The target is a phage neck terminator protein from an unclassified Exiguobacterium.

Target sequence: MINYREIKRILVQHIKTHTGHEVILQGSNDTQPAYPFCAYTLTSPYLPVSEAEVDGQLIEDVEMVFSFTWHSTDATEVQELAHQTVMLFKLTQHRQALGDLGISFVKVEGIQSRDTFLSIDTERKYGVDIRFRTRHIETSSGELIETVEYEQQL

Starting binder sequence: SIIIIIIILIIIYIILMRQIDRFADRLMRQDERQYRRNERQNRGQGPQDRRLNREQYQRNRQRRRQQRQQDKRQLTRLFNRSLALVLKQ

A model of the two together, with the target as the first chain:
């Protein structure tokens, strides 16, 4: 099974580390972080693009779309943070770092204002949708196969 | 008069409900223009790219609808609180 928890953790930590700002799950009931912060959601979790079965193992490449929304009191700040977020996944050094963790950048699906009418006087929102790819292997046998956690780059 | 205050609250409520719809409609028109531009750029690309552009547009429209309803629910809560305060006078 695709380890969506680990993928979310990796992407969240990547944004936190390189922007210095908090990243939370969109719609969380937790206390809102200080501005600026990013809220994320996985909008399209399973978009398979290739598969093969070898010796009882299904090997597939799966694409997914994450939505990242920046929140602050400054419209320019959230727009700049959204563009910075694109660069954090698009630049070669970042592609290589995430690729070593099993996550490939595919494309930016869109970048746009996400303001709401009642909130626009107190909060500005700007977001980006980014498409990633991961490879995933399933086994089908009567024997349980242990999952090895990937720790190499922690 | 308390009646005049209530009438003013109702008028403000109606005006703001219309403004919420106008705001959402502007954003939806912007999203549609972006979708049409992306469709023109994707004509030479495979069916999977066209499907993903359509899925992105549909997700954006759903987000806009949810945001509009969230704005409307919030406005209704504010109106109800304001009305309750006026009726306690």
């Amino acid at each position: 099974m695709i380890n969506y928890r680990e993928i979310k953790r990796i992407l969240v930590q990547h944004i936190k580390t390189h922007t210095g700002h908090e990243v939370i799950l969109q719609g969380s009931n937790d206390t809102q972080p200080a501005y600026p912060f990013c809220a994320y959601t996985l909008t399209s979790p399973y978009l398979p693009v290739s598969e093969a079965e070898v010796d009882g193992q299904l090997i597939e490449d799966v694409e997914m779309v994450f939505s990242f929304t920046w929140h602050s009191t400054d419209a320019t700040e959230v727009q700049e943070l959204a563009h910075q977020t694109v660069m954090l996944f698009k630049l070669t050094q970042h592609r290589q770092a995430l690729g070593d963790l099993g996550i490939s950048f595919v494309k930016v699906e869109g970048i746009q204002s996400r303001d709401t009418f009642l909130s626009i006087d107190t909060e500005r929102k700007y977001g980006v949708d980014i498409r990633f790819r991961t490879r995933h292997i399933e086994t089908s046998s009567g024997e349980l196969i242990e999952t090895v956690e990937y720790e190499q780059q922690l | 008069s308390i009646i005049i205050i209530i009438i003013i609250l109702i008028i403000i409520y109606i005006i703001l409900m219309r403004q919420i719809d106008r705001f959402a409609d502007r954003l939806m028109r912007q999203d549609e223009r972006q979708y049409r531009r992306n469709e023109r750029q994707n004509r030479g690309q495979g069916p999977q790219d066209r499907r993903l552009n359509r899925e992105q547009y549909q997700r954006n429209r759903q987000r806009r609808r949810q945001q509009r309803q969230q704005d409307k629910r919030q406005l209704t809560r504010l109106f109800n609180r304001s009305l309750a305060l006026v009726l306690k006078q």

All structures here are computed, so every effect on binding is a prediction rather than a measurement.

## Trial 1: Q56V and D71N

In the binder's second helix, Gln56 rests against target Glu109, while Asp71 contacts target Thr116, Phe117 and Leu118, hydrogen-bonding to the backbone of the last two. What happens with Q56V and D71N together?

The predicted effect is strongly negative, and the starting design remains the current lead. No reliable binding pose emerges, so there are no new contacts to read, and neither substitution can be singled out from this trial.

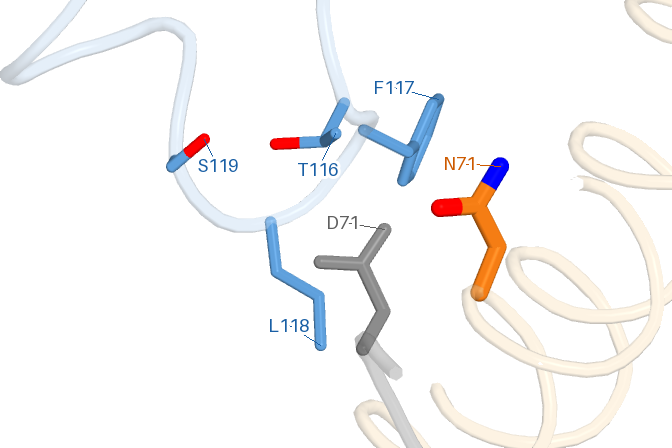
D71N near target Thr116, Phe117, Leu118 and Ser119, with the old side chain gray, the new one orange and target residues blue. The close-ups each come from a single predicted structure, whose polar contacts are dashed; a bond that most other predictions lack is treated as absent in the text.

## Trial 2: L27R

Leu27, in the binder's first helix, only grazes target Asp115. How does L27R fare?

It has a positive predicted effect and enters the current lead. Arg27 forms a salt bridge with target Asp115 and a hydrogen bond to Ser113, though it also approaches the like-charged Arg124. This polar patch probably suits a polar side chain better than it suits leucine.

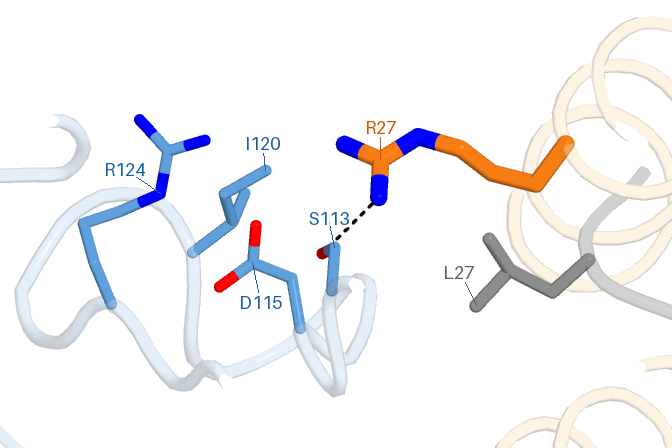
L27R beside target Ser113, Asp115, Ile120 and Arg124.

## Trial 3: L52R

Binder Leu52, in the second helix, makes only glancing contact with target Lys107. What does L52R do?

The predicted effect is positive, so Arg52 is carried forward with Arg27. It pairs with target Glu63 and lies against Arg131, despite the positive charges of Arg131 and Arg133. Binder Glu55 switches its salt bridge from target Lys107 to Arg131, and binder Arg59 gains contacts with target Val65 and Asp129. The benefit plausibly comes from this rearranged charge network across the target's strands.

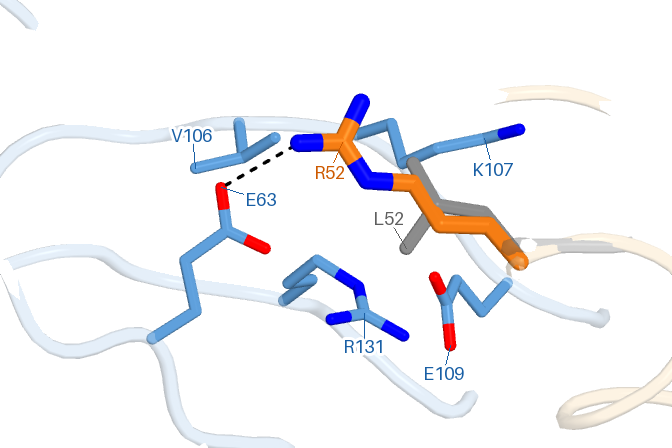
L52R, with the old binder laid onto the new pose, near target Glu63, Lys107, Glu109 and Arg131.

## Trial 4: Q74L

Binder Gln74, farther along the second helix, leans on target Leu118. How does Q74L compare?

The predicted effect is neutral, and Gln74 stays. Leucine touches the same target residue, while binder Ile20 gains contact with Leu118 and binder Asp71 loses its packing against target Phe117. Extra hydrophobicity seems to add little here.

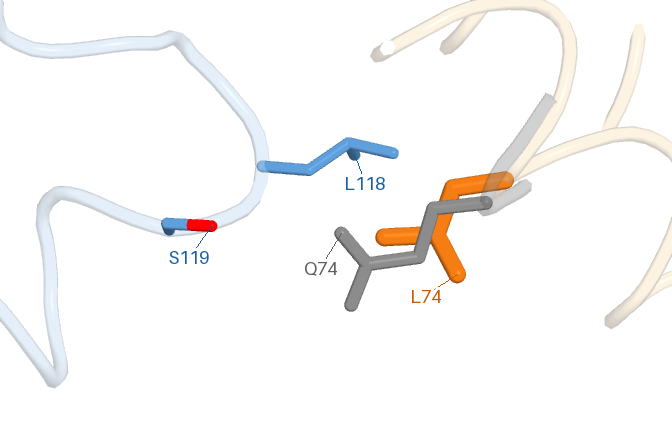
Q74L beside target Leu118 and Ser119.

## Trial 5: Q70E

Gln70, in the binder's second helix, has no lasting contact with the target. What follows from adding a charge with Q70E?

The prediction is essentially unchanged, and the substitution is dropped. Glu70 finds no steady partner either, which likely explains the indifference.

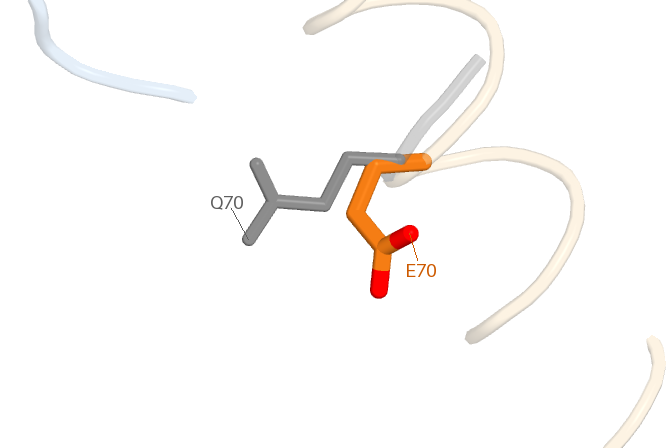
Q70E, with no target residue close enough to be drawn.

## Trial 6: Q19M

From the binder's first helix, Gln19 lies against target Phe117. What is the effect of Q19M?

The predicted effect is neutral, leaving the current lead as it is. Methionine meets the same aromatic ring, and glutamine's aliphatic portion may already supply what this contact needs.

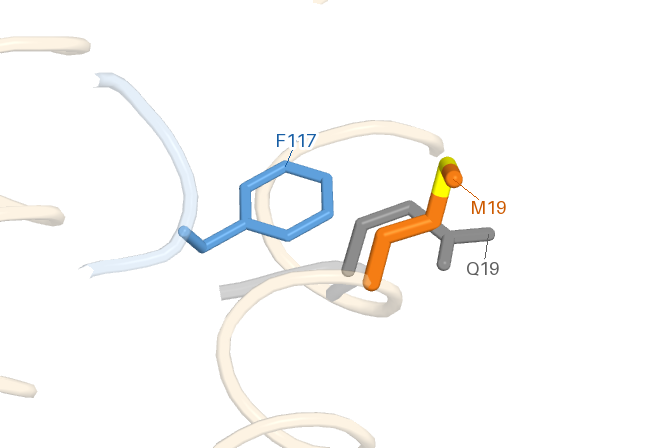
Q19M beside target Phe117.

## Trial 7: E55D and Q56P

Binder Glu55 forms a salt bridge with target Arg131, and its neighbor Gln56 touches target Glu109 and hydrogen-bonds to its backbone. How do E55D and Q56P fare together?

Their predicted effect is positive, and both join the current lead. The shorter Asp55 has no steady target contact, while Pro56 keeps the packing against Glu109 without the hydrogen bond. Binder Arg52 eases away from target Arg131 and Arg133 toward Lys107. These contacts do not explain the gain, and this trial cannot divide the credit.

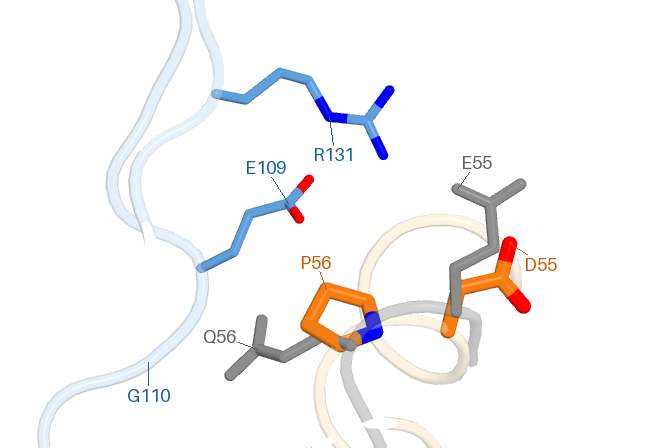
Q56P and E55D near target Glu109, Gly110 and Arg131.

## Trial 8: L16M

Leu16, in the binder's first helix, sits against target Phe117. Does L16M make a difference?

Its predicted effect is neutral, so leucine is retained. Met16 only brushes target Phe117 and Leu118, suggesting that a snug fit at this position is not critical.

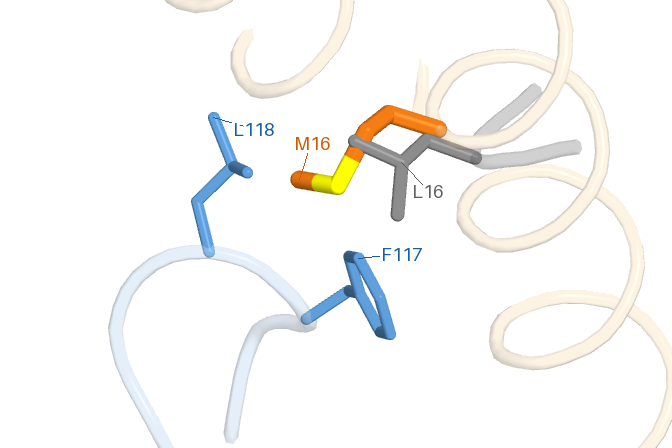
L16M near target Phe117 and Leu118.

## Trial 9: P56Q

Binder Pro56 rests on target Glu109. What happens when P56Q restores glutamine while Asp55 stays?

The predicted effect is negative, and proline is kept. Gln56 regains the hydrogen bond to Glu109's backbone, and binder Arg52 returns toward target Arg131 and Arg133. This isolates proline as helpful alongside Asp55. Its ring restricts the backbone and may set the neighboring residues in a more favorable arrangement, which could matter more than the hydrogen bond.

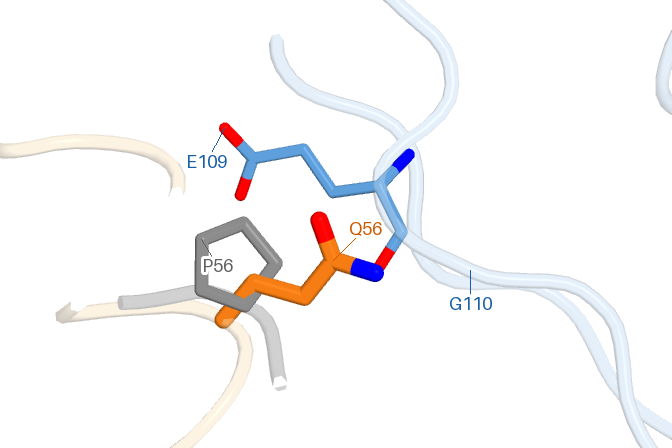
P56Q beside target Glu109 and Gly110.

## Trial 10: Q19M and P56Q

Binder Gln19 contacts target Phe117, and binder Pro56 contacts target Glu109. What comes of combining Q19M with P56Q?

The pair has a negative predicted effect and is set aside. Met19 still touches Phe117, and Gln56 again bonds to Glu109's backbone. Since Q19M alone was neutral in an earlier lead, losing proline is the likely cause.

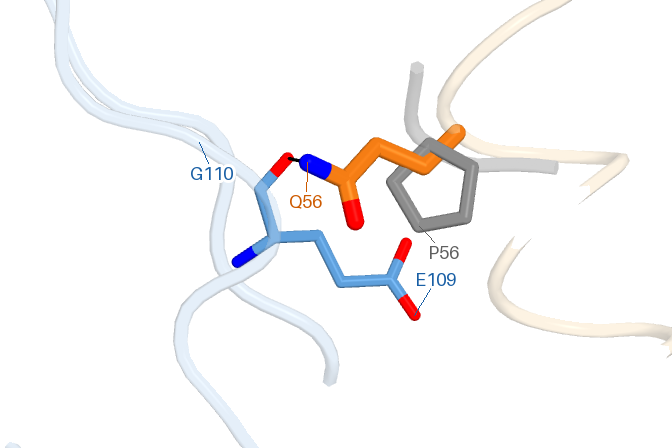
P56Q, made together with Q19M, next to target Glu109 and Gly110.

## Trial 11: Q74L

Binder Gln74 still lies against target Leu118. How does Q74L behave now that the current lead has Asp55 and Pro56?

Once more the predicted effect is neutral, and glutamine remains. Leu74 keeps the contact, and binder Asp71 gains a hydrogen bond to Leu118's backbone. Either side chain appears adequate at position 74.

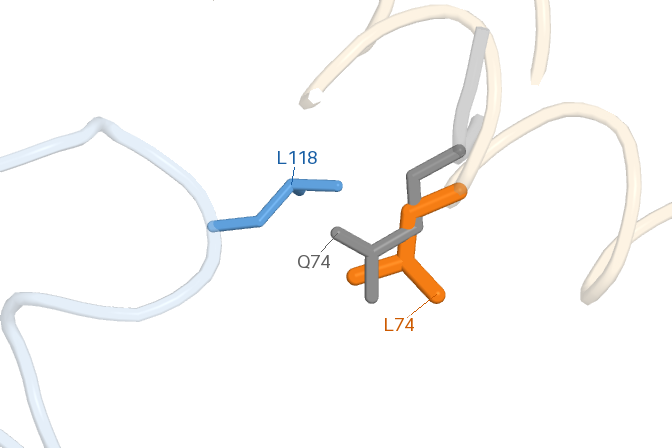
Q74L beside target Leu118.

## Trial 12: R63N

Arg63, in the binder's second helix, forms a salt bridge with target Asp129 and lies along target Arg114 despite their like charges. What does R63N do?

The predicted effect is strongly negative, so Arg63 stays. Asn63 hydrogen-bonds to Asp129, but the salt bridge and the packing against Arg114 are gone. Binder Arg59 also rearranges, losing its salt bridge with target Glu109. Arginine's reach and charge probably outweigh any repulsion from Arg114.

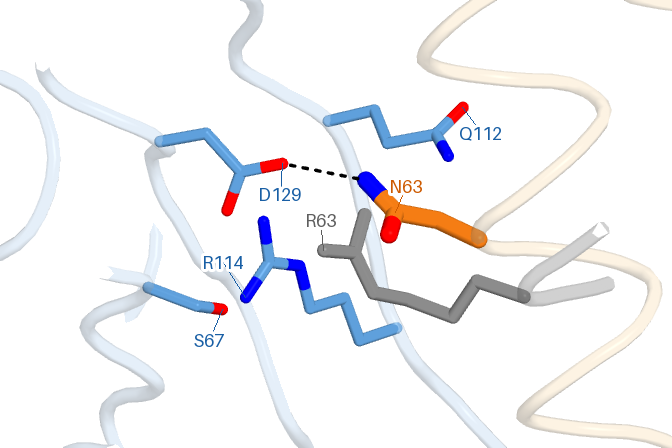
R63N among target Ser67, Gln112, Arg114 and Asp129.

## Trial 13: R27N

Binder Arg27 bonds to target Ser113 and Asp115, with target Arg124 close by. How does the same replacement fare here, as R27N?

The predicted effect is neutral, and the current lead keeps arginine. Asn27 makes only slight contact with Asp115, so the salt bridge appears dispensable. Relief from Arg124's charge may offset its loss, or the earlier gain may have come mainly from replacing leucine with a polar residue.

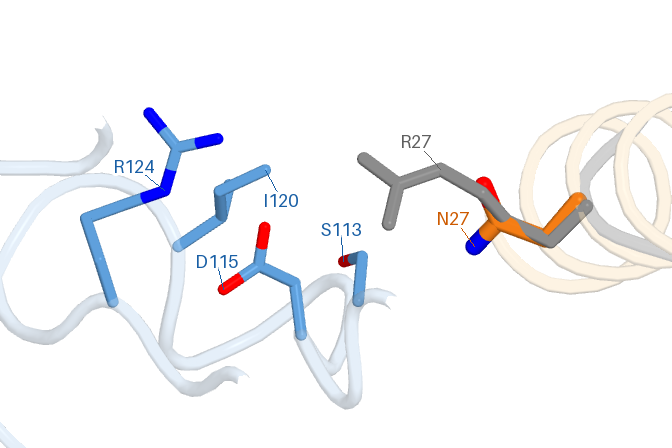
R27N near target Ser113, Asp115, Ile120 and Arg124.

## Trial 14: I3L and P56Q

Ile3, early in the binder's first helix, has no steady target contact, while binder Pro56 touches target Glu109. What results from I3L with P56Q?

The predicted effect is negative, and neither is adopted. Leu3 also lacks a steady partner, and Gln56 recovers its bond to Glu109's backbone. Elsewhere, binder Leu16 loses target Phe117 and binder Arg27 loses its salt bridge with target Asp115. P56Q is unfavorable on its own, so I3L need not be responsible.

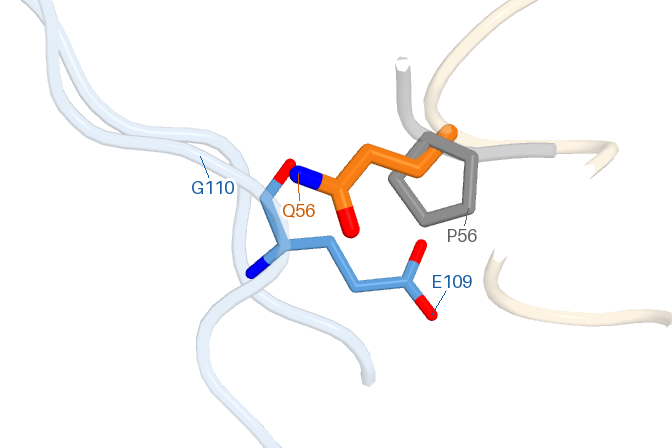
P56Q, made together with I3L, beside target Glu109 and Gly110.

## Trial 15: P56Q and Q70E

Binder Pro56 sits on target Glu109, and binder Gln70 has no regular partner. How do P56Q and Q70E perform together?

Their predicted effect is negative, so the current lead stands. Glu70 makes no steady contact, Gln56 bonds to Glu109's backbone, and binder Arg52 again settles against target Arg131. That shift accompanies every return to glutamine, though it may be a symptom rather than the cause.

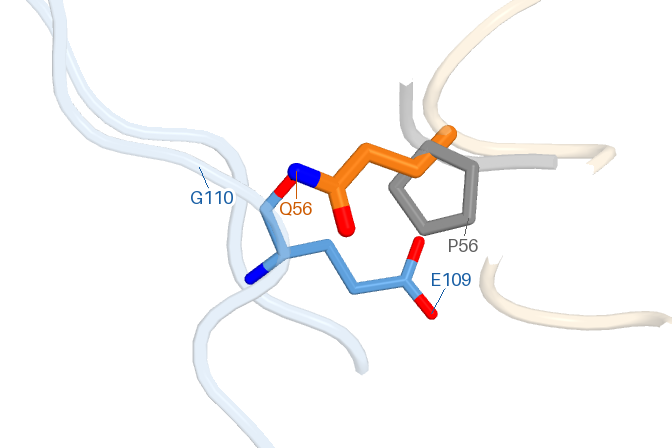
P56Q, made together with Q70E, near target Glu109 and Gly110.

## Trial 16: D71N

Binder Asp71 hydrogen-bonds to the backbone of target Phe117 and touches target Leu118. What does D71N do by itself?

The predicted effect is strongly negative, and Asp71 is retained. Asn71 hydrogen-bonds to target Thr116 and the backbones of Phe117 and Leu118, so its own contacts do not explain the drop. Elsewhere, binder Arg59 loses its salt bridge with target Asp129, and binder Gln67 its bond to the backbone of target Arg114. A charged carboxylate may engage the backbone NH groups of this short target helix better than a neutral amide does. D71N could therefore account for much of the first trial's result, although Q56V is never tested alone.

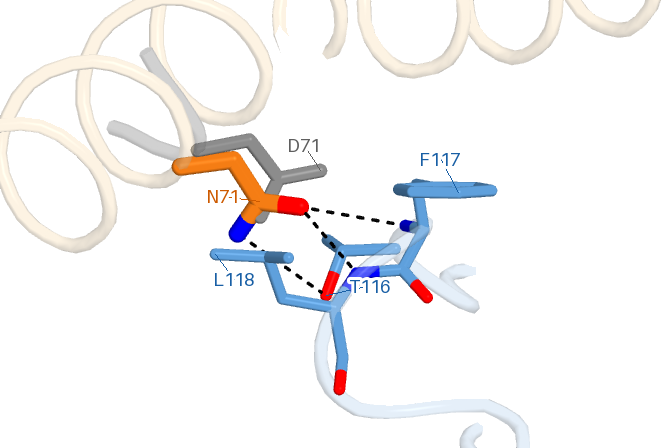
D71N beside target Thr116, Phe117 and Leu118.

## What the predictions favor

The best design comes from trial 7 and carries L27R, L52R, E55D and Q56P. Its predicted binding is far better than the starting design's, and its interface is modeled with confidence.

Final binder sequence: SIIIIIIILIIIYIILMRQIDRFADRRMRQDERQYRRNERQNRGQGPQDRRRNRDPYQRNRQRRRQQRQQDKRQLTRLFNRSLALVLKQ

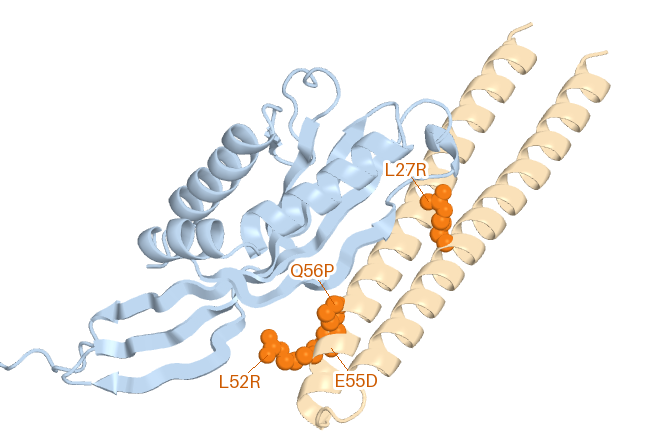
The final complex, with the target pale blue, the binder pale orange and side chains that differ from the start as orange spheres.

Around target Phe117, the modeled interface uses binder Leu16, Gln19, Ile20 and Phe23, while binder Gln74 covers target Leu118. Making positions 19 or 74 more hydrophobic brings no predicted gain, and Ile20 and Phe23 are untested. The predictions strongly favor aspartate at binder position 71, against this segment's backbone, and a polar residue at position 27, where arginine and asparagine perform alike.

Across the target's strands, they favor long, positive side chains: binder Arg63 reaching target Asp129 and binder Arg52 reaching target Glu63, supported by the untested Arg59. Proline is preferred at binder position 56, against target Glu109, while Asp55's own contribution is unresolved.

The substitutions to avoid are asparagine at binder positions 63 or 71 and a return to glutamine at 56. Each offers hydrogen bonds yet has a negative predicted effect, suggesting that well-placed charge and backbone shape matter more to this target than added hydrogen bonds.